Student: How does a small helical protein hold on to a surface where acidic side chains, which are costly to pull out of water, lie among aromatic rings and prolines? The site is on DNA polymerase III subunit chi from Chromatiales.

The target sequence is: MSEIAFHLIDDPADDAFWYFAAELCAEQAEAEQPTYVVCANLAHVEGFDDYLWSYRDDRFVPHTADPEDAAHAPIFIGCDPEAGGFARVINLSGAAIPRANERERIDEVVPPGDQPRDEARARWRQHKAAGATISHQRIESVRQAET

The starting minibinder is: NSYLMTEEQFEELLAYVREEGFSVRDAKKIIREAYKRALEAGLNVKELKEEVEELIREAKAAAEAAA

Tutor: We can compare variants, each made from the best design so far. All the structures and binding outcomes here are computed, and none is measured.

Student: In the first trial, would M5L/Y35F/E40N strengthen the binder's grip on the target?

Tutor: No, it weakens the predicted grip. The binder's Met5, in the opening loop, becomes branched, while in helix 2 Tyr35 loses its hydroxyl and Glu40 its charge. Neither the start nor this variant is reliably placed on the target, so contacts cannot explain the result.

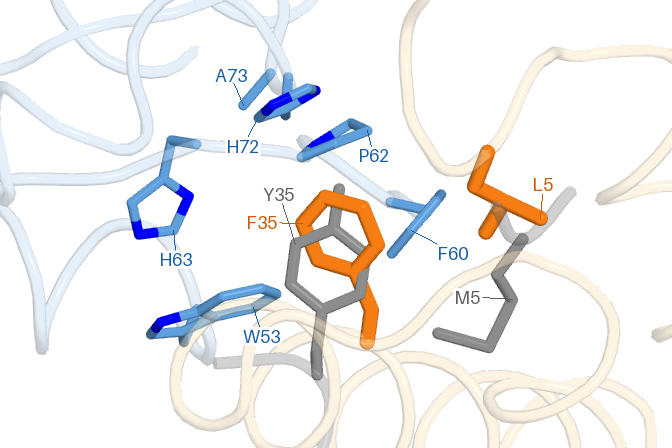
Binder mutations Y35F and M5L are shown with target Trp53, Phe60 and Pro62, with old side chains gray, new ones orange and target residues blue. Throughout, dashed lines are the polar contacts of just the one model drawn; the text goes by what most predictions agree on, which may be fewer bonds.

Student: Is Y3E/R32K/Y35W worse at binding than the best design so far?

Tutor: Yes, it is predicted to be worse. An acid replaces the binder's loop ring at position 3, and helix 2 gets a different positive group and a larger aromatic. The acidic site may repel glutamate, but there is no dependable pose to confirm that.

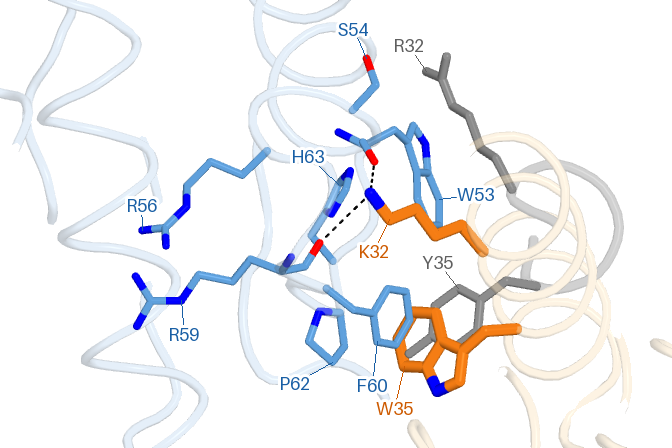
Binder mutations Y35W and R32K appear with target Trp53, Phe60 and Pro62.

Student: Which way does affinity move with Y3G/E40R/E47D?

Tutor: Downward, in the prediction. The binder's loop trades a ring for flexible glycine, position 40 reverses charge, and an acid in helix 3 shortens. The placement stays uncertain, and no single mutation can be blamed.

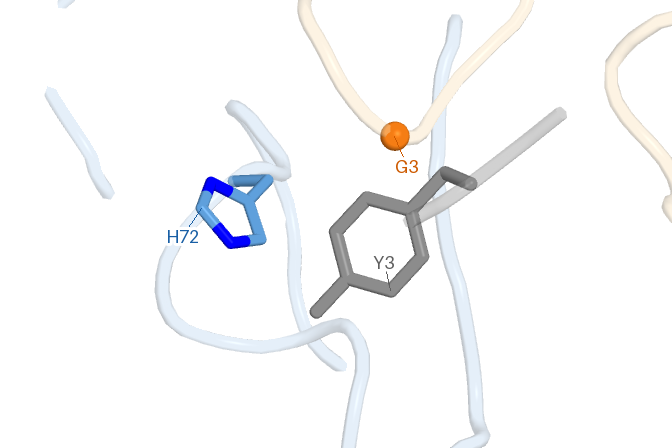
Y3G is shown with target His72, the old binder laid onto the new pose.

Student: Would N1D/K28G/R32G tighten the grip?

Tutor: No, the modelled grip loosens. The binder gains an acid at its tip and loses positive side chains from helix 2. Glycines also tend to destabilize helices, though without a trustworthy complex either explanation is conjecture.

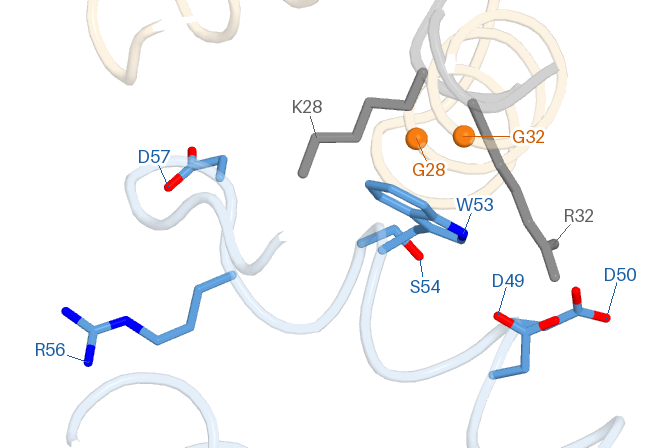
Binder mutations K28G and R32G appear with target Asp49, Asp50, Trp53 and Asp57.

Student: Is Y3F/R32I/L39P a poorer binder than the best design so far?

Tutor: No, it is predicted to be about equivalent, and the start stays. Binder position 3 keeps a ring, position 32 turns hydrophobic, and helix 2 receives a proline, which usually disrupts helices. A tie between designs with unresolved placements says little about those choices.

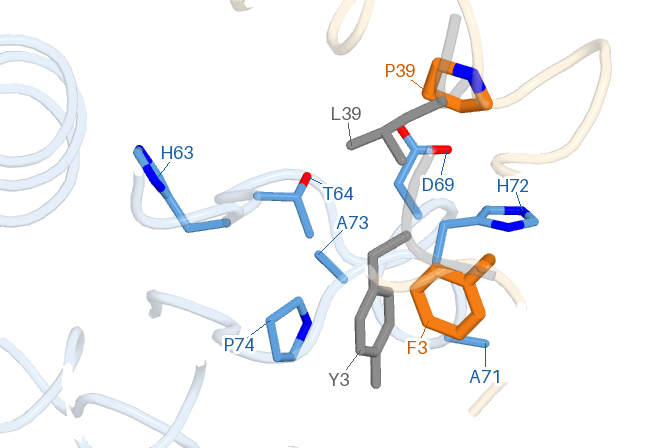
Binder mutations Y3F and L39P are shown with target Thr64, His72 and Pro74.

Student: Where does affinity go with K28H/Y35R/E40M?

Tutor: Computed affinity goes down. Along the binder's helix 2, lysine becomes a shorter, mostly neutral histidine, a ring becomes a positive side chain, and an acid turns hydrophobic. There are no reliable contacts to tell us which matters.

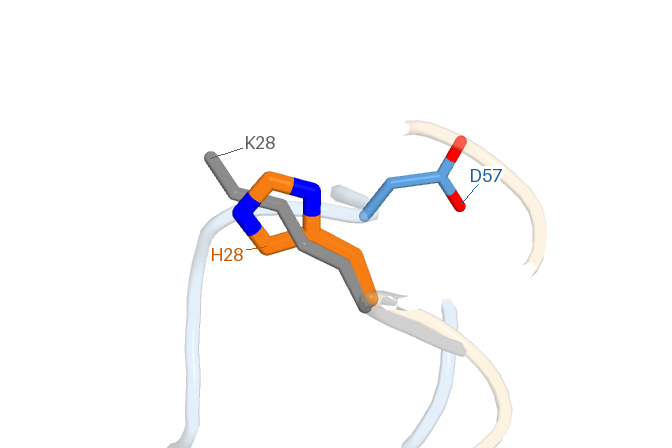
K28H is shown with target Asp57, the old binder superposed on the new pose.

Student: Would Y3E/Y35W/A66E give a firmer hold?

Tutor: No, a weaker hold is expected. Y3E and Y35W recur, now with an extra acid near the end of the binder's helix 3. Charge repulsion is plausible, but the docking remains unresolved.

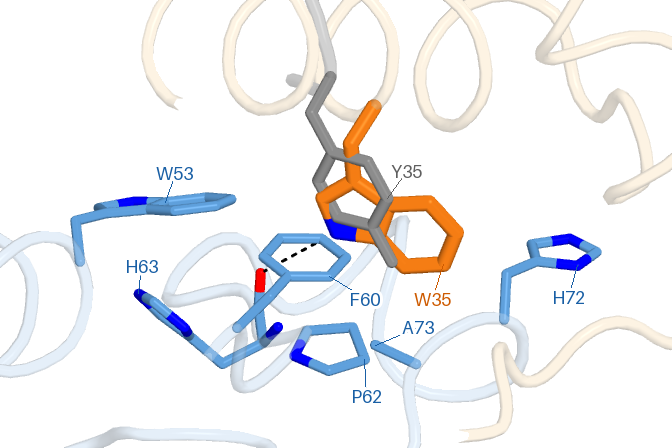
Binder mutation Y35W appears with target Trp53, Phe60 and Pro62.

Student: Does N1S alone bind worse than the best design so far?

Tutor: No, predicted binding is about the same, so it is not kept. One small polar residue replaces another at the binder's tip, and neither version settles convincingly on the target.

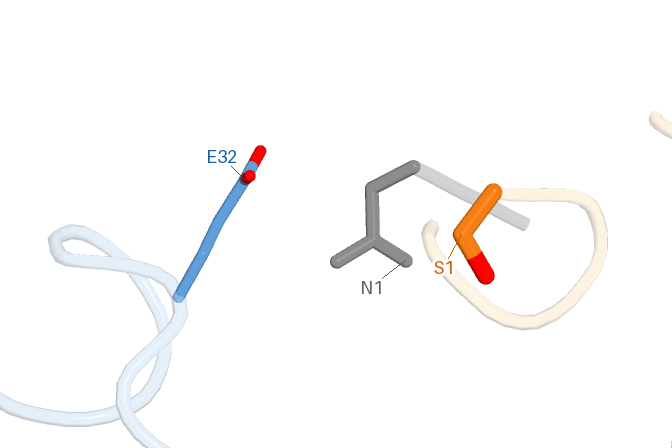
Binder mutation N1S is shown with target Glu32.

Student: In which direction does F10I/K36N/L39H take affinity?

Tutor: Downward, as modelled. The binder loses a ring in helix 1, and a positive charge and a leucine in helix 2. Its own packing or the interface could suffer, but no dependable contacts settle the matter.

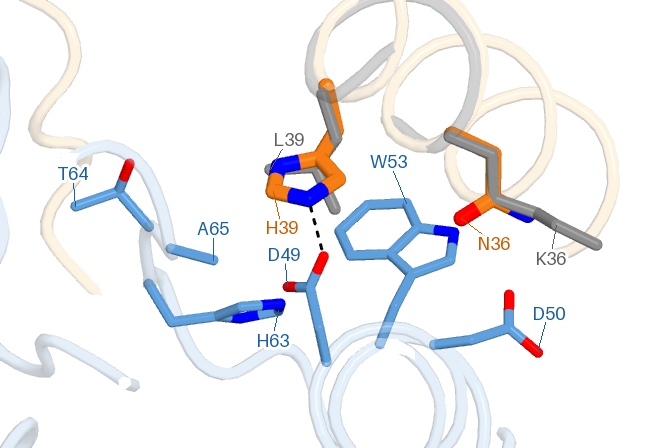
L39H and K36N appear with target Asp49, Trp53 and Thr64, the old binder laid onto the new pose.

Student: Would E7Y strengthen the grip?

Tutor: Yes, it strengthens predicted binding and becomes the best design so far. The binder now has a defined placement, in which its Tyr7, in helix 1, rests against target Glu30 and makes a hydrogen bond, involving backbone, with target Glu32. Removing a negative charge near those acids may help, as may the ring's broad surface.

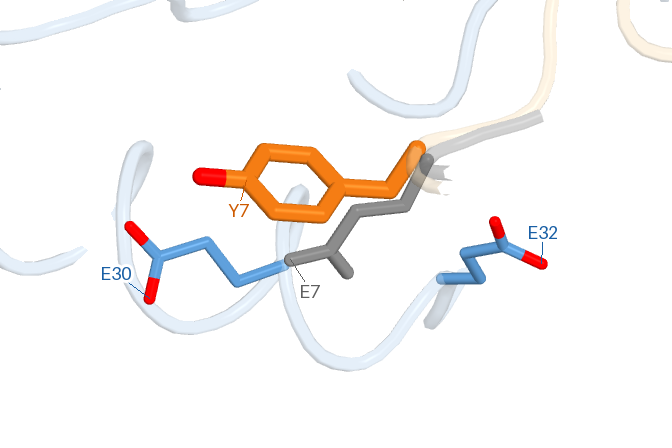
E7Y is shown with target Glu30 and Glu32, the old binder superposed on the new pose.

Student: Is Y3W worse at binding than that design?

Tutor: Yes, it is predicted to be worse, so tyrosine stays. The binder's Tyr3 lies against target Glu32, His72, Ala73 and Pro74, whereas with tryptophan the binder loses its reliable placement. Being aromatic is apparently not enough, and the larger ring may fit poorly.

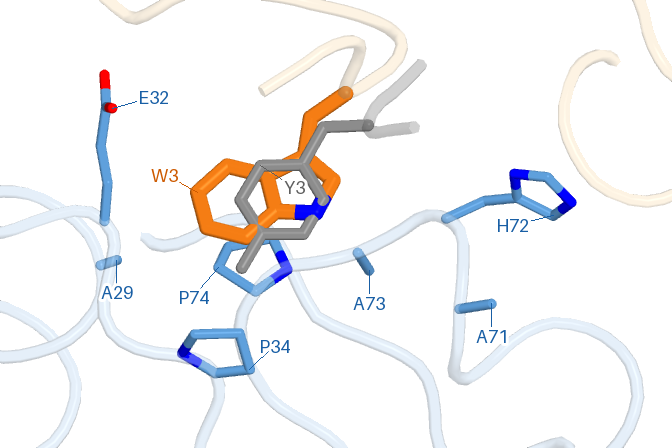
Binder mutation Y3W appears with target Glu32, His72, Ala73 and Pro74.

Student: Which way does affinity move with Y7E/E11R/E40R?

Tutor: Predicted affinity moves upward, making this the best design so far. Binder positions 11 and 40 have no steady target partners as glutamates. Now Arg11, in helix 1, hydrogen-bonds to the backbone of target Asp58, and Arg40 forms salt bridges with target Asp66, Glu68 and Asp69. The restored binder Glu7 gives up the tyrosine's contacts and sits near the like charge of target Glu30, but it lies against and ion-pairs with target Arg59 and hydrogen-bonds to the backbone of target Phe60.

The pose also shifts. Binder Val24 meets target Asp57, and binder Lys28 bonds to the backbone of target Trp53 and Arg56. Meanwhile binder Ser2 loses its hydrogen bonds to target Ala71 and His72, and binder Leu4 its bond to that histidine. Arginines plausibly suit this acidic surface, but no mutation is isolated, and E40R also belongs to an earlier losing combination.

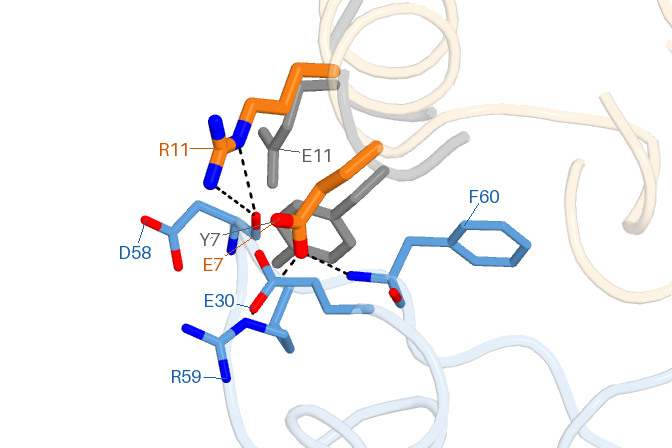
Y7E and E11R appear with target Glu30, Asp58, Arg59 and Phe60, the old binder laid onto the new pose.

Student: Would S2N/T6I/R32K improve the hold?

Tutor: No, the predicted hold is far weaker, and none is kept. Binder loop positions 2 and 6 only graze target Glu32 and Phe60, respectively, before and after. Binder Arg32 lies against target Trp53 and forms salt bridges with target Asp49 and Asp50; lysine keeps these contacts except the one to Asp49. Binder Arg11 also loses its bond to target Asp58. Arginine's broad charged group may span the acids better, though the loop mutations could contribute.

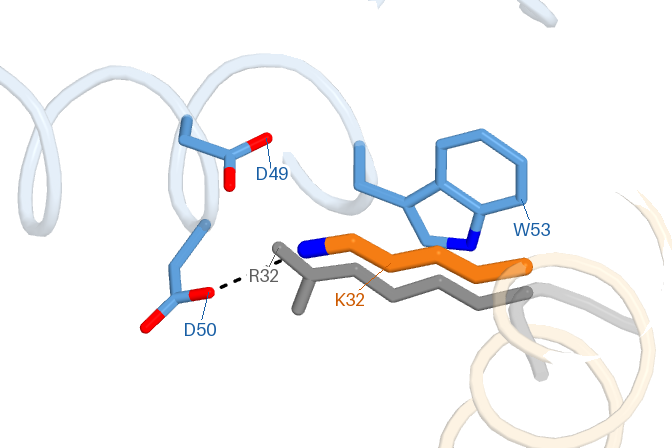
Binder mutation R32K is shown with target Asp49, Asp50 and Trp53.

Student: Is R32M alone worse than the best design so far?

Tutor: Yes, its computed binding is far worse, so it is dropped. Methionine still touches target Trp53 but cannot form salt bridges with Asp49 and Asp50. Binder Glu7 also loses target Arg59 and Phe60, although binder Lys28 gains a bond to the Arg59 backbone and binder Lys36 reaches Trp53. I infer that losing the salt bridges is costly when too little else compensates.

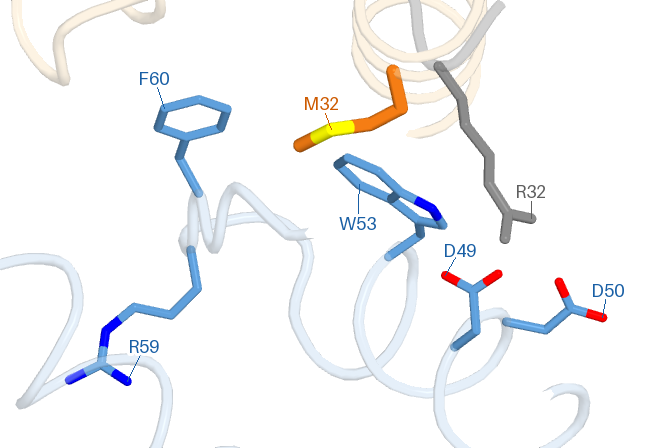
Binder mutation R32M appears with target Asp49, Asp50, Trp53, Arg59 and Phe60.

Student: Where does affinity go with N1S/R32V/L39F?

Tutor: Up, in the prediction, and this becomes the best design so far. Where binder Leu39 touches only target His72, Phe39 spreads across Thr64, Asp69, His72 and Ala73. Binder Ser1 hydrogen-bonds to target Glu32, whereas asparagine has no steady partner. Binder Val32 keeps contact with target Trp53 but gives up the salt bridges. Elsewhere, binder Arg25 and Lys28 settle against target Asp57, and binder Glu7 leaves target Arg59 and Phe60 for Glu30.

Since valine loses the same salt bridges as methionine, they cannot be indispensable. The wider packing of Phe39 may compensate, or compact valine may fit better, but this trial cannot divide the credit.

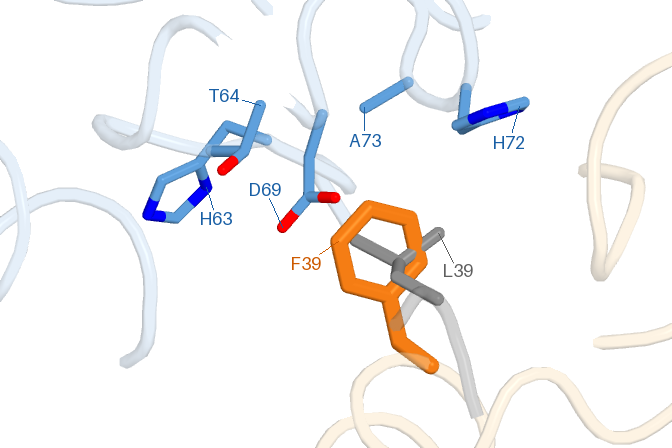
Binder mutation L39F is shown with target Thr64, Asp69, His72 and Ala73.

Student: Would Y3E strengthen that design's grip?

Tutor: No, the predicted grip is far weaker, and tyrosine stays. Without the ring of binder Tyr3 against target Glu32, His72, Ala73 and Pro74, no dependable pose remains. Glutamate probably both sacrifices that packing and brings a like charge toward Glu32.

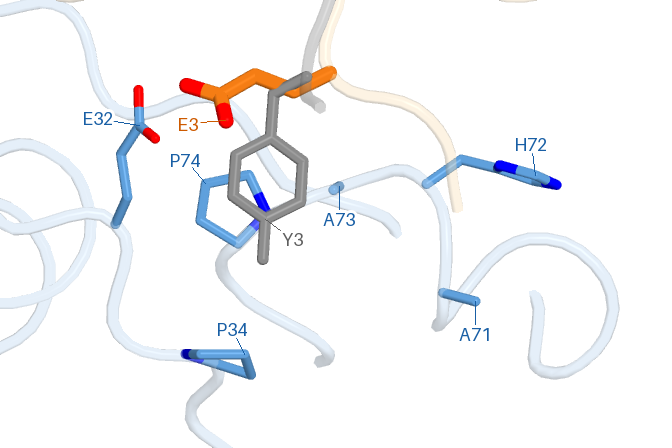
Y3E appears with target Glu32, His72, Ala73 and Pro74, the variant laid onto the earlier design's pose.

Student: Which design ranks highest overall?

Tutor: The one carrying N1S/E11R/R32V/L39F/E40R relative to the start. It has a confidently modelled interface and is predicted to bind far better than the starting design.

Its sequence is: SSYLMTEEQFRELLAYVREEGFSVRDAKKIIVEAYKRAFRAGLNVKELKEEVEELIREAKAAAEAAA

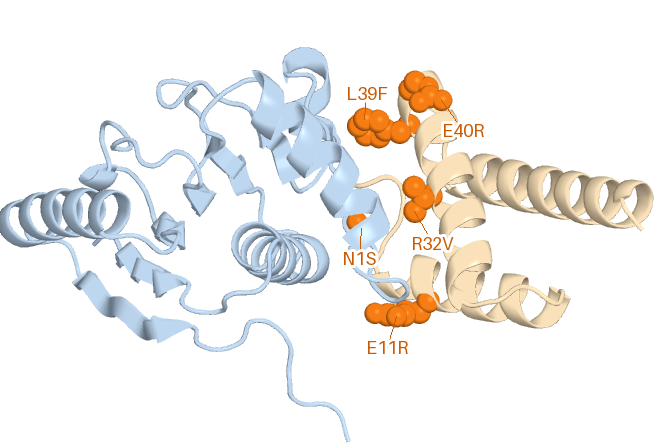
The whole final complex shows the target in pale blue and the binder in pale orange, with side chains that differ from the start as orange spheres.

Student: So what does this target want from a binder?

Tutor: The predictions favor aromatic packing supported by well-placed polar groups. Binder Tyr3 and Phe39 cover the region around target His72 and Ala73, with the most direct evidence supporting Tyr3. Binder Val32, Tyr35 and Lys36 lie against target Trp53, while binder Met5, Phe10 and Tyr35 meet target Phe60.

Around that packing, the favored design uses long positive side chains. Binder Lys28 bonds to the backbone of target Trp53, Arg56 and Arg59, binder Arg11 to that of target Asp58, and binder Arg25 pairs with target Asp57. These roles come from the modelled structure rather than isolated mutations, and binder Arg40, though retained, is not among the final contacts.

The predictions disfavor glutamate or tryptophan at binder position 3, and methionine as a lone replacement for Arg32. Every combination that alters binder Lys28 or Tyr35 also fares worse, though that evidence is less direct. They favor keeping Tyr3, Lys28 and Tyr35, with Val32 accompanied by Phe39 and Ser1.